Shaping an antibody Fv against a secreted Synechococcus protein

The target was a putative conserved secreted protein from an unclassified Synechococcus.

Target sequence: MGSSPALARPWLYLSSFSHGGTGEACLRDARIALADFGFTRDVETSRFDSQEGGHVEALLSNAPVRAKIECDPKLGVTSLAVTGLNNDLTYDKYSDLFDAEW

Its site combined a strand, Trp11 to Ser18, with a helical face from Asn87 to Asp99 and the adjoining loops. The surface was rich in aromatic rings and also carried charged side chains.

The binder was an antibody Fv, numbered here sequentially along each chain. Its residues are marked VH or VL, and unmarked residues are the target's.

Starting design: VH: QVHLVQSGAEVKEPGSSVTVSCKASGGTNRNYLISWVRQAPGQGLEWMGGIILESGTATSAQRFQGRVTFTADESTTTVYMDLSSLRSDDTAVYYCARSPIHYMIGDDDGIKLFFESWGQGTLVTVSS VL: EIVMTQSPATLSLSSGERATLSCRASRSIGTNVAWYQQKPGQAPRLLIYDASSRATGFSARFAGSGSGTEFTLTISSLQSEDSAIYYCQQFDSSGRFTFGQGTKVEIK

Predicted complex (target, then binder):
Amino acid sequence: MGSSPALARPWLYLSSFSHGGTGEACLRDARIALADFGFTRDVETSRFDSQEGGHVEALLSNAPVRAKIECDPKLGVTSLAVTGLNNDLTYDKYSDLFDAEW
Amino acid sequence: QVHLVQSGAEVKEPGSSVTVSCKASGGTNRNYLISWVRQAPGQGLEWMGGIILESGTATSAQRFQGRVTFTADESTTTVYMDLSSLRSDDTAVYYCARSPIHYMIGDDDGIKLFFESWGQGTLVTVSS
Amino acid sequence: EIVMTQSPATLSLSSGERATLSCRASRSIGTNVAWYQQKPGQAPRLLIYDASSRATGFSARFAGSGSGTEFTLTISSLQSEDSAIYYCQQFDSSGRFTFGQGTKVEIK
């Protein structure tokens, strides 16, 4: 392996929104939305201690773009974050998830 | 894939009021701003104000305060612009435009608002 | 209120030429600028966001640059479909917006 690359400036897009339903429905629908938009690498789901809600995260299959979705049904809020090293791609994938139905 | 569809053209008398609707379809996330931008014939774009769909919080541009009201029906994802005391120089195409509300970290961190989606426009003609 | 001033008002160029459109803010606004393309009879379309990022669906011929008070939109090789009016737009910390008056780009 060669030397480490120069430090790149990461881009991050974050939103939270009111979201009804159960934590399990949110986690399921989040996994489906991530997969539909190409976030299929290193998929991880973790649940809150309450077992109601949690997080799903994944990497975009062919690029250094990461998404994480937090489902908090107790607060009725879901949060979306997408980060990456290229702004155009990061925003494009963020916008896909922002506009999805889940 | 959010689409904005506006109500049809209106012909109005001076002194009357008009309501233009804007229905957003697609998506689950309601945390976005719907703004209204008008364009008089042969003129540029003029921001009038807007409303955040999720919270119902509305802001009007100073020159329209007292004449314009924005409301939202979150269940149908429809926003309404009511403009009162119409006069001939209110003749214009009225657009709704949508901006997600999100925080960006990059060159200049903060809440960033860009009108990503636009309705088709609604011509309001006020008789002279 | 922040005033956005565009120049020139009209830019008439031949196909293949480089177009340069300027937008100046009356005070520093960081990168809180977008550019929109509007063709006759159509709604505006987001072209550049955050001063320099290109919206999906636009060719790499379009480039935005600048920060603070001076902003530029460049079209590196003008095509006939680029004939339109281009608007810059800012937003401020209070969530208010203003547009520049527009630059009309024409193909000779």

In the starting model, CDR-H3 paired its backbone with the target strand, CDR-H1 lay against Phe17 and the C-terminal residues, and VL met the helix around Tyr91. All structures and binding outcomes described here came from computational prediction, not measurement. Each candidate was made from the best design so far, called the baseline, and compared with it.

1. With VH p.Glu54His in CDR-H2, computed binding went down sharply. The glutamate had rested against Phe17 and Ser18 and hydrogen-bonded to the serine's backbone and side chain. Histidine may have been unable to reproduce that arrangement, but the candidate could not be placed reliably on the target, so its contacts were unknown.

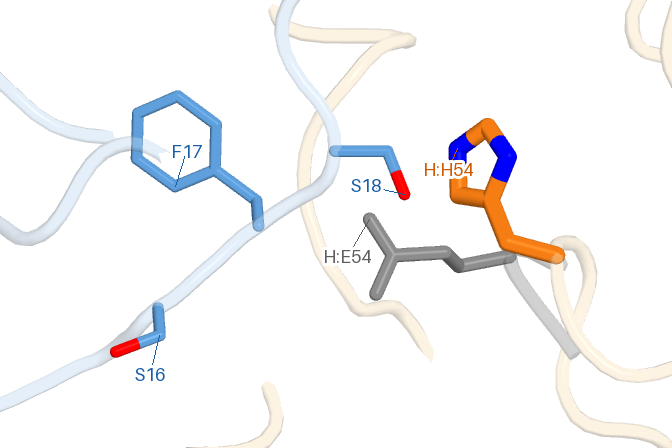
VH p.Glu54His beside target Ser16, Phe17 and Ser18, with the old side chain gray, the new one orange and target residues blue. Here and below, any dashes link polar atoms that lie close in one sampled model; a bond that most other predictions lack is treated as absent in the text.

2. The swap VH p.Asn29Phe, in CDR-H1, was expected to give a much weaker binder. Asparagine had nestled against Phe17 and Phe98. An added ring might seem to suit such aromatic neighbours, but perhaps there was no room for it. No dependable model of the complex emerged to check this.

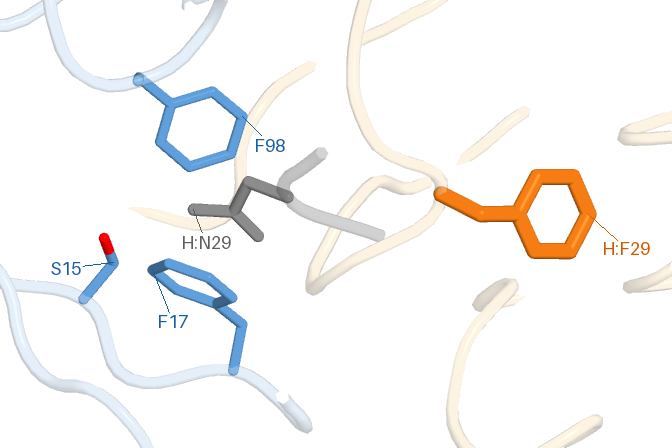
VH p.Asn29Phe laid onto the earlier design's pose, with target Ser15, Phe17 and Phe98.

3. Computed binding went up with the framework swap VL p.Tyr49Phe. Either ring lay against Tyr91, so removing the hydroxyl preserved the aromatic contact, although VH Glu54 lost its bond to the Ser18 side chain elsewhere. The contacts did not explain the gain, but a partly buried hydroxyl may have cost more in lost hydration than it repaid. This candidate became the baseline.

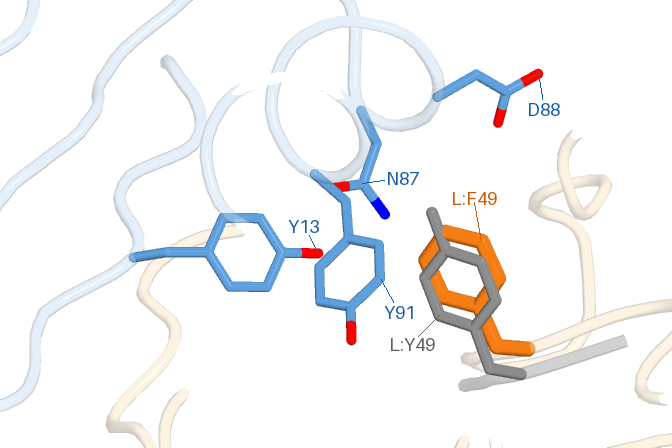
VL p.Tyr49Phe among target Tyr13, Asn87, Asp88 and Tyr91.

4. A candidate combining VH p.Arg98Val and VH p.Met104Val, both in CDR-H3, was expected to be a weaker binder. The arginine's salt bridge to Asp99 vanished, and the short, neutral valine found no lasting partner. VH Val104 touched Trp11 and Tyr13 as methionine had, while VH Thr28 let go of Ala100 and Trp102. The missing salt bridge was a plausible cause, though neither swap was tested alone.

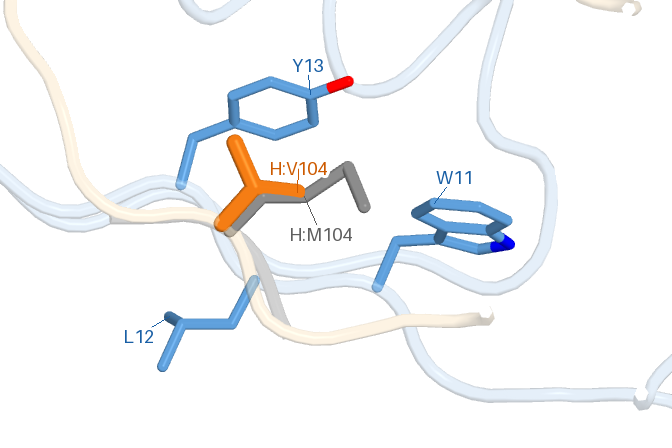
VH p.Met104Val beside target Trp11, Leu12 and Tyr13.

5. When VH p.Met104Val was paired with VL p.Ala55Ile in CDR-L2, computed binding went up. Alanine had made no consistent contact, whereas the larger isoleucine reached Tyr91. Valine again kept the contacts with Trp11 and Tyr13. VH His102 gained a hydrogen bond to Tyr94, while those from VH Gly27 to Asp99 and VH Glu116 to Ser95 disappeared. Extra nonpolar cover for Tyr91 may have helped, but the credit belonged to the pair, and both swaps entered the baseline.

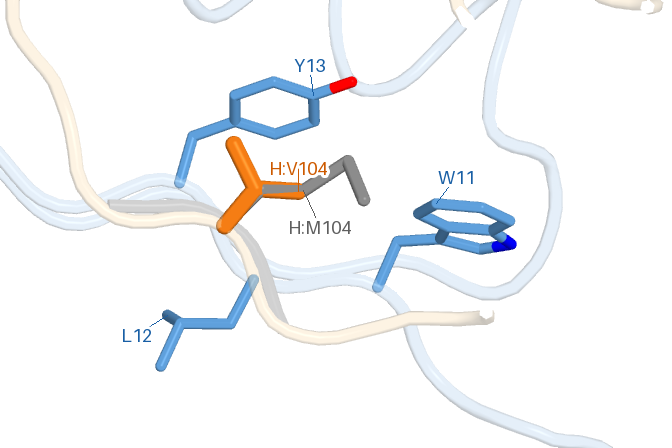
VH p.Met104Val with target strand residues Trp11 to Tyr13.

6. Restoring the original residues through VH p.Val104Met and VL p.Phe49Tyr sent computed binding down. Methionine still met Trp11 and Tyr13, and tyrosine kept the Tyr91 contact while adding a hydrogen bond to Asn87. However, VL Ser53 and VL Arg54 lost their bonds to Asp88, and VH His102 left Tyr13. A new hydrogen bond therefore did not guarantee a better predicted interface.

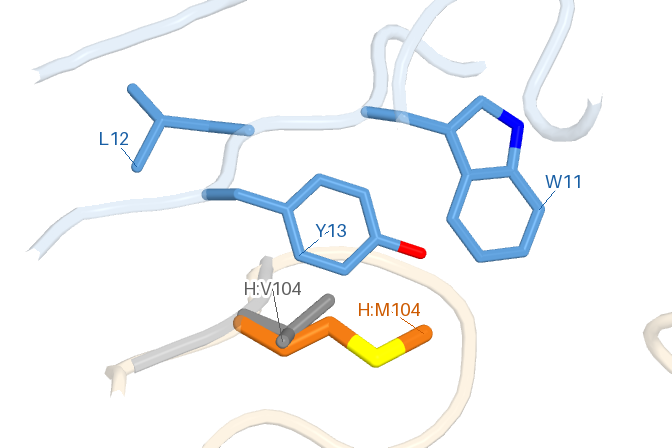
VH p.Val104Met near target Trp11, Leu12 and Tyr13.

7. On its own, VL p.Phe49Tyr was also expected to yield a weaker binder. The ring stayed against Tyr91, but VH Tyr32 and VH Arg98 drew away from Phe98, and VH His102 again left Tyr13. How a hydroxyl would cause these shifts was unclear. Still, phenylalanine had now been preferred in both directions of the swap, and it stayed.

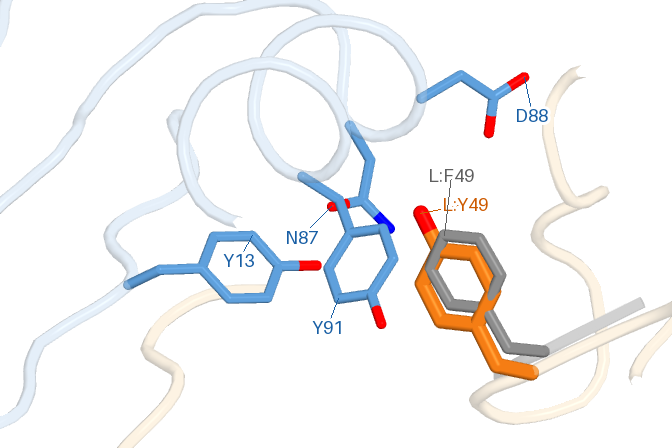
VL p.Phe49Tyr with target Tyr13, Asn87, Asp88 and Tyr91.

8. Together, VH p.Asn29Asp and the CDR-H3 swap VH p.Tyr103Gln drove computed binding far down. In the baseline, the asparagine hydrogen-bonded to Ser15 and lay against Phe17 and Phe98. Aspartate only grazed Phe17, Ser18 and His19, and neighbouring VH Thr28 lost Ala100 and Trp102. Glutamine retained the backbone bond to Leu14. A charge probably suited the phenylalanine patch poorly, though the glutamine could also have contributed.

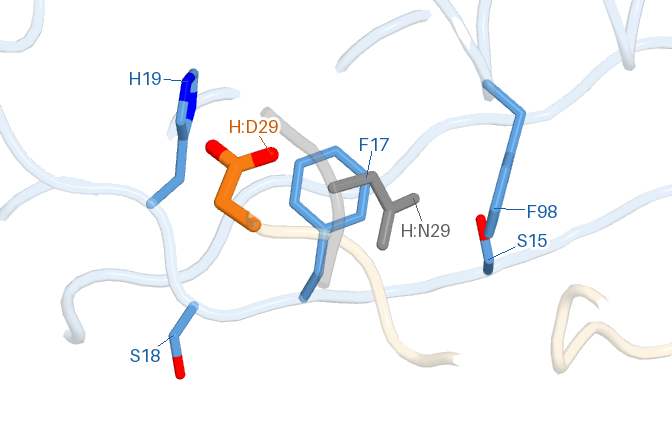
VH p.Asn29Asp with target Ser15, Phe17, Ser18, His19 and Phe98.

9. The candidate carrying VH p.Thr28Phe in CDR-H1 was expected to be a far weaker binder. Threonine had hydrogen-bonded to Glu101 and the backbones of Ala100 and Trp102, and had leaned on the tryptophan. Phenylalanine kept none of this. VH Asn29 and VH Asn31 lost contacts too, as VH Arg30 moved onto Phe17 and Phe98. Replacing a small hydroxyl-bearing residue with a bulky ring apparently shifted how the whole loop sat.

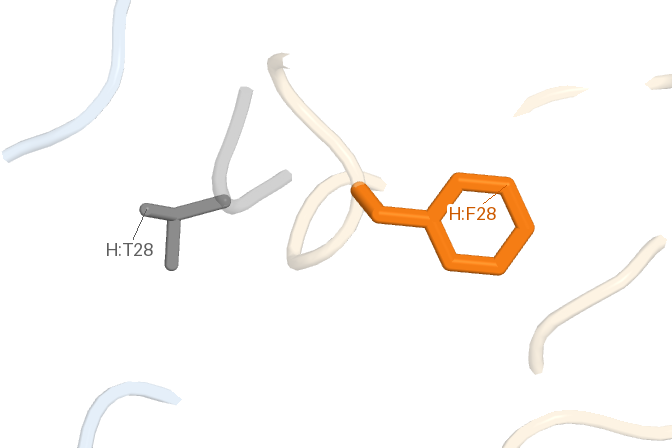
VH p.Thr28Phe, with the old binder laid onto the new pose and no target residue near enough to draw.

10. Computed binding fell steeply with VH p.Tyr103Ile plus VH p.Asp107Glu in CDR-H3. Isoleucine kept the backbone bond to Leu14 and added a nonpolar contact with it. Glutamate still touched Trp11 but lacked the aspartate's salt bridge to Arg9, and VH Thr28 again lost its hold. The longer acid may have misplaced its charge, although its share of the decline could not be separated.

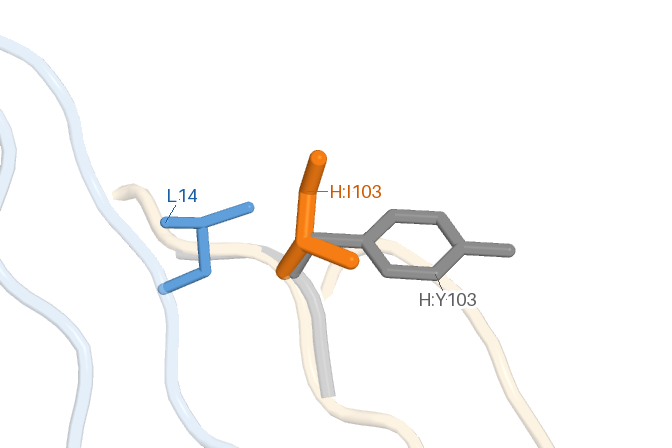
VH p.Tyr103Ile beside target Leu14.

11. The swaps VH p.Glu54Asn and VH p.Ile101Lys were expected to make a weaker binder. The shorter asparagine gave up the glutamate's contacts with Phe17 and Ser18. In CDR-H3, isoleucine had bonded to Ser15 through its backbone, whereas lysine merely brushed that residue, and adjacent VH His102 lost its bond to Tyr94. Either swap could have been responsible.

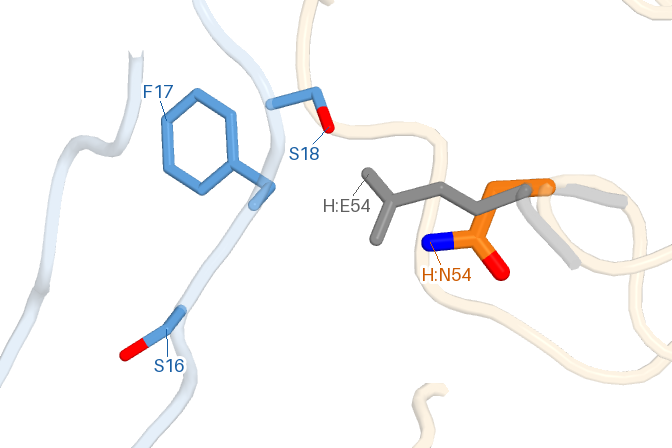
VH p.Glu54Asn near target Ser16, Phe17 and Ser18.

12. With VH p.His102Phe and VH p.Val104Met in CDR-H3, computed binding went down. Phenylalanine touched Tyr91 as well as the histidine's partners, Tyr13 and Tyr94, but could not hydrogen-bond to Tyr94. Methionine kept the valine's contacts, while VH Asp107 left Trp11 and VL Ser53 lost its bond to Asp88. A ring with polar nitrogens may have suited these tyrosines better, but the second swap left that uncertain.

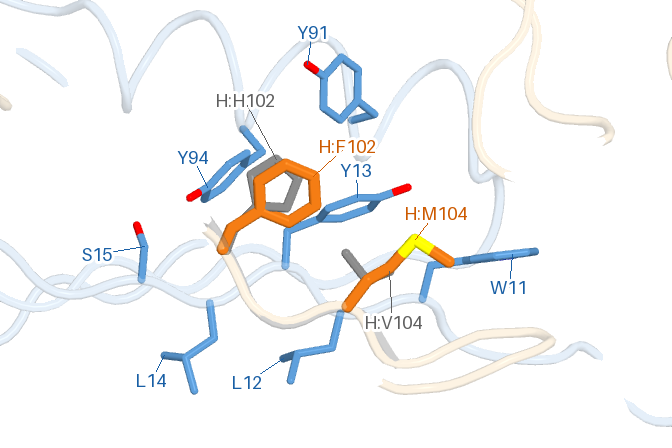
VH p.His102Phe and VH p.Val104Met with target Trp11 to Ser15, Tyr91 and Tyr94.

13. Combining VH p.Phe114His in CDR-H3 with VL p.Asp50Ser in CDR-L2 brought computed binding down. Histidine stayed against Tyr91, as phenylalanine had, and added a hydrogen bond to it. Serine lost the aspartate's contact with Trp11, and VH Thr28 traded Ala100 and Trp102 for Glu101. These losses, or a more polar neighbour for Tyr91, may have outweighed the new bonds.

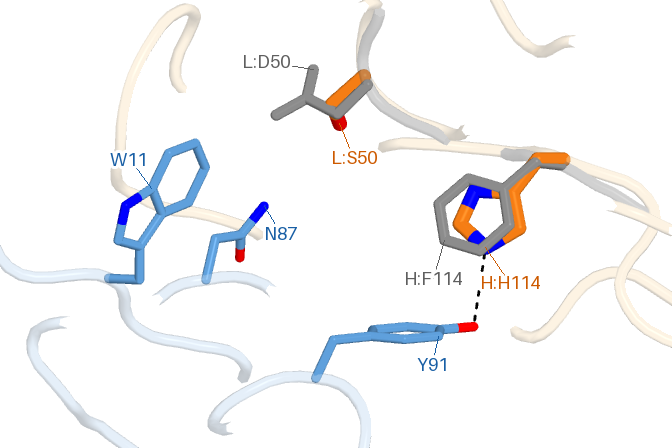
VH p.Phe114His and VL p.Asp50Ser with target Trp11, Asn87 and Tyr91.

14. The lone swap VH p.Tyr103Lys was expected to produce a weaker binder. The backbone bond to Leu14 survived and no other contact changed, so the contacts offered no explanation. Tyrosine might have supported the shape of CDR-H3, which would also fit the declines when glutamine and isoleucine were tried alongside other swaps.

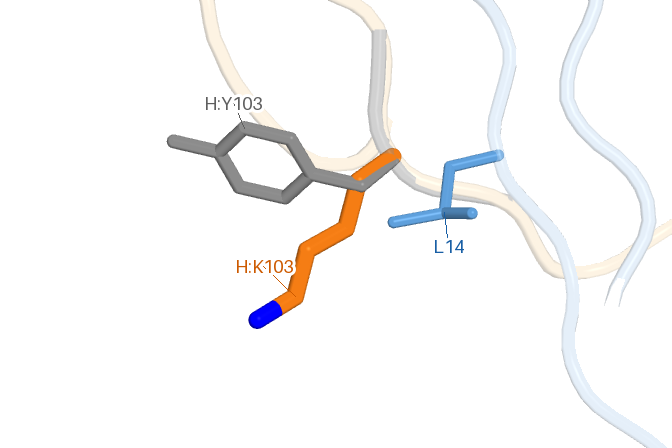
VH p.Tyr103Lys next to target Leu14.

15. Shortening two CDR-H3 side chains, through VH p.Ile101Val and VH p.Glu116Asp, sent computed binding up. Valine preserved the backbone bond to Ser15. The glutamate had sat close to the similarly negative Asp99, whereas aspartate avoided that approach and hydrogen-bonded to Tyr91. Reduced repulsion was a reasonable explanation, though neither swap was isolated. Both were kept.

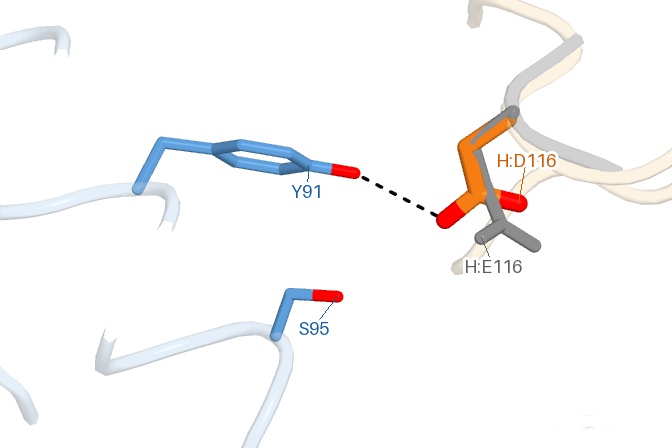
VH p.Glu116Asp beside target Tyr91 and Ser95.

This last candidate was the best overall, carrying VH p.Ile101Val, VH p.Met104Val, VH p.Glu116Asp, VL p.Tyr49Phe and VL p.Ala55Ile. It was expected to be a far stronger binder than the starting design, with moderate confidence in its modelled interface.

Final design: VH: QVHLVQSGAEVKEPGSSVTVSCKASGGTNRNYLISWVRQAPGQGLEWMGGIILESGTATSAQRFQGRVTFTADESTTTVYMDLSSLRSDDTAVYYCARSPVHYVIGDDDGIKLFFDSWGQGTLVTVSS VL: EIVMTQSPATLSLSSGERATLSCRASRSIGTNVAWYQQKPGQAPRLLIFDASSRITGFSARFAGSGSGTEFTLTISSLQSEDSAIYYCQQFDSSGRFTFGQGTKVEIK

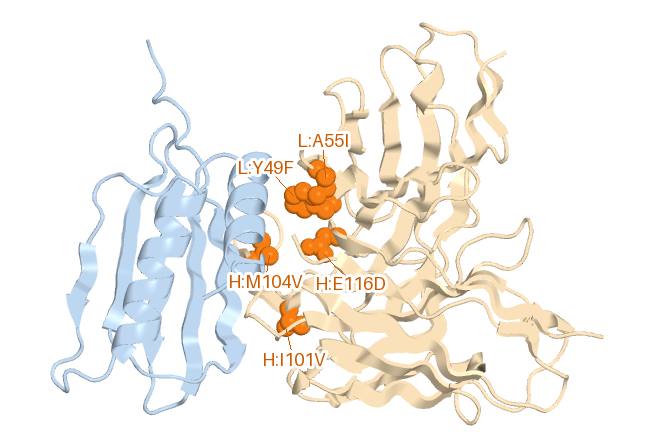
The whole final complex, with the target pale blue, the binder pale orange and side chains that differ from the start as orange spheres.

Along the target strand, the predictions favored backbone pairing from VH Tyr103 and VH Ile105, with a polar ring at VH His102 to meet Tyr94. Around Tyr91 they favored nonpolar side chains, most clearly VL Phe49 and, on the evidence of paired swaps, VL Ile55 and VH Phe114. The best design placed VH Arg98 against Asp99 and VH Asp107 against Arg9, and used compact residues at VH Val101, VH Val104 and VH Asp116, though none of these was tested singly.

Toward Phe17 and the target's C terminus, the predictions favored small, neutral, polar residues at VH Thr28 and VH Asn29, along with the reach of VH Glu54 to Ser18. They argued against bulky rings at those CDR-H1 positions, against adding a hydroxyl to VL Phe49, against replacing VH Tyr103, and against combinations that gave up a salt bridge.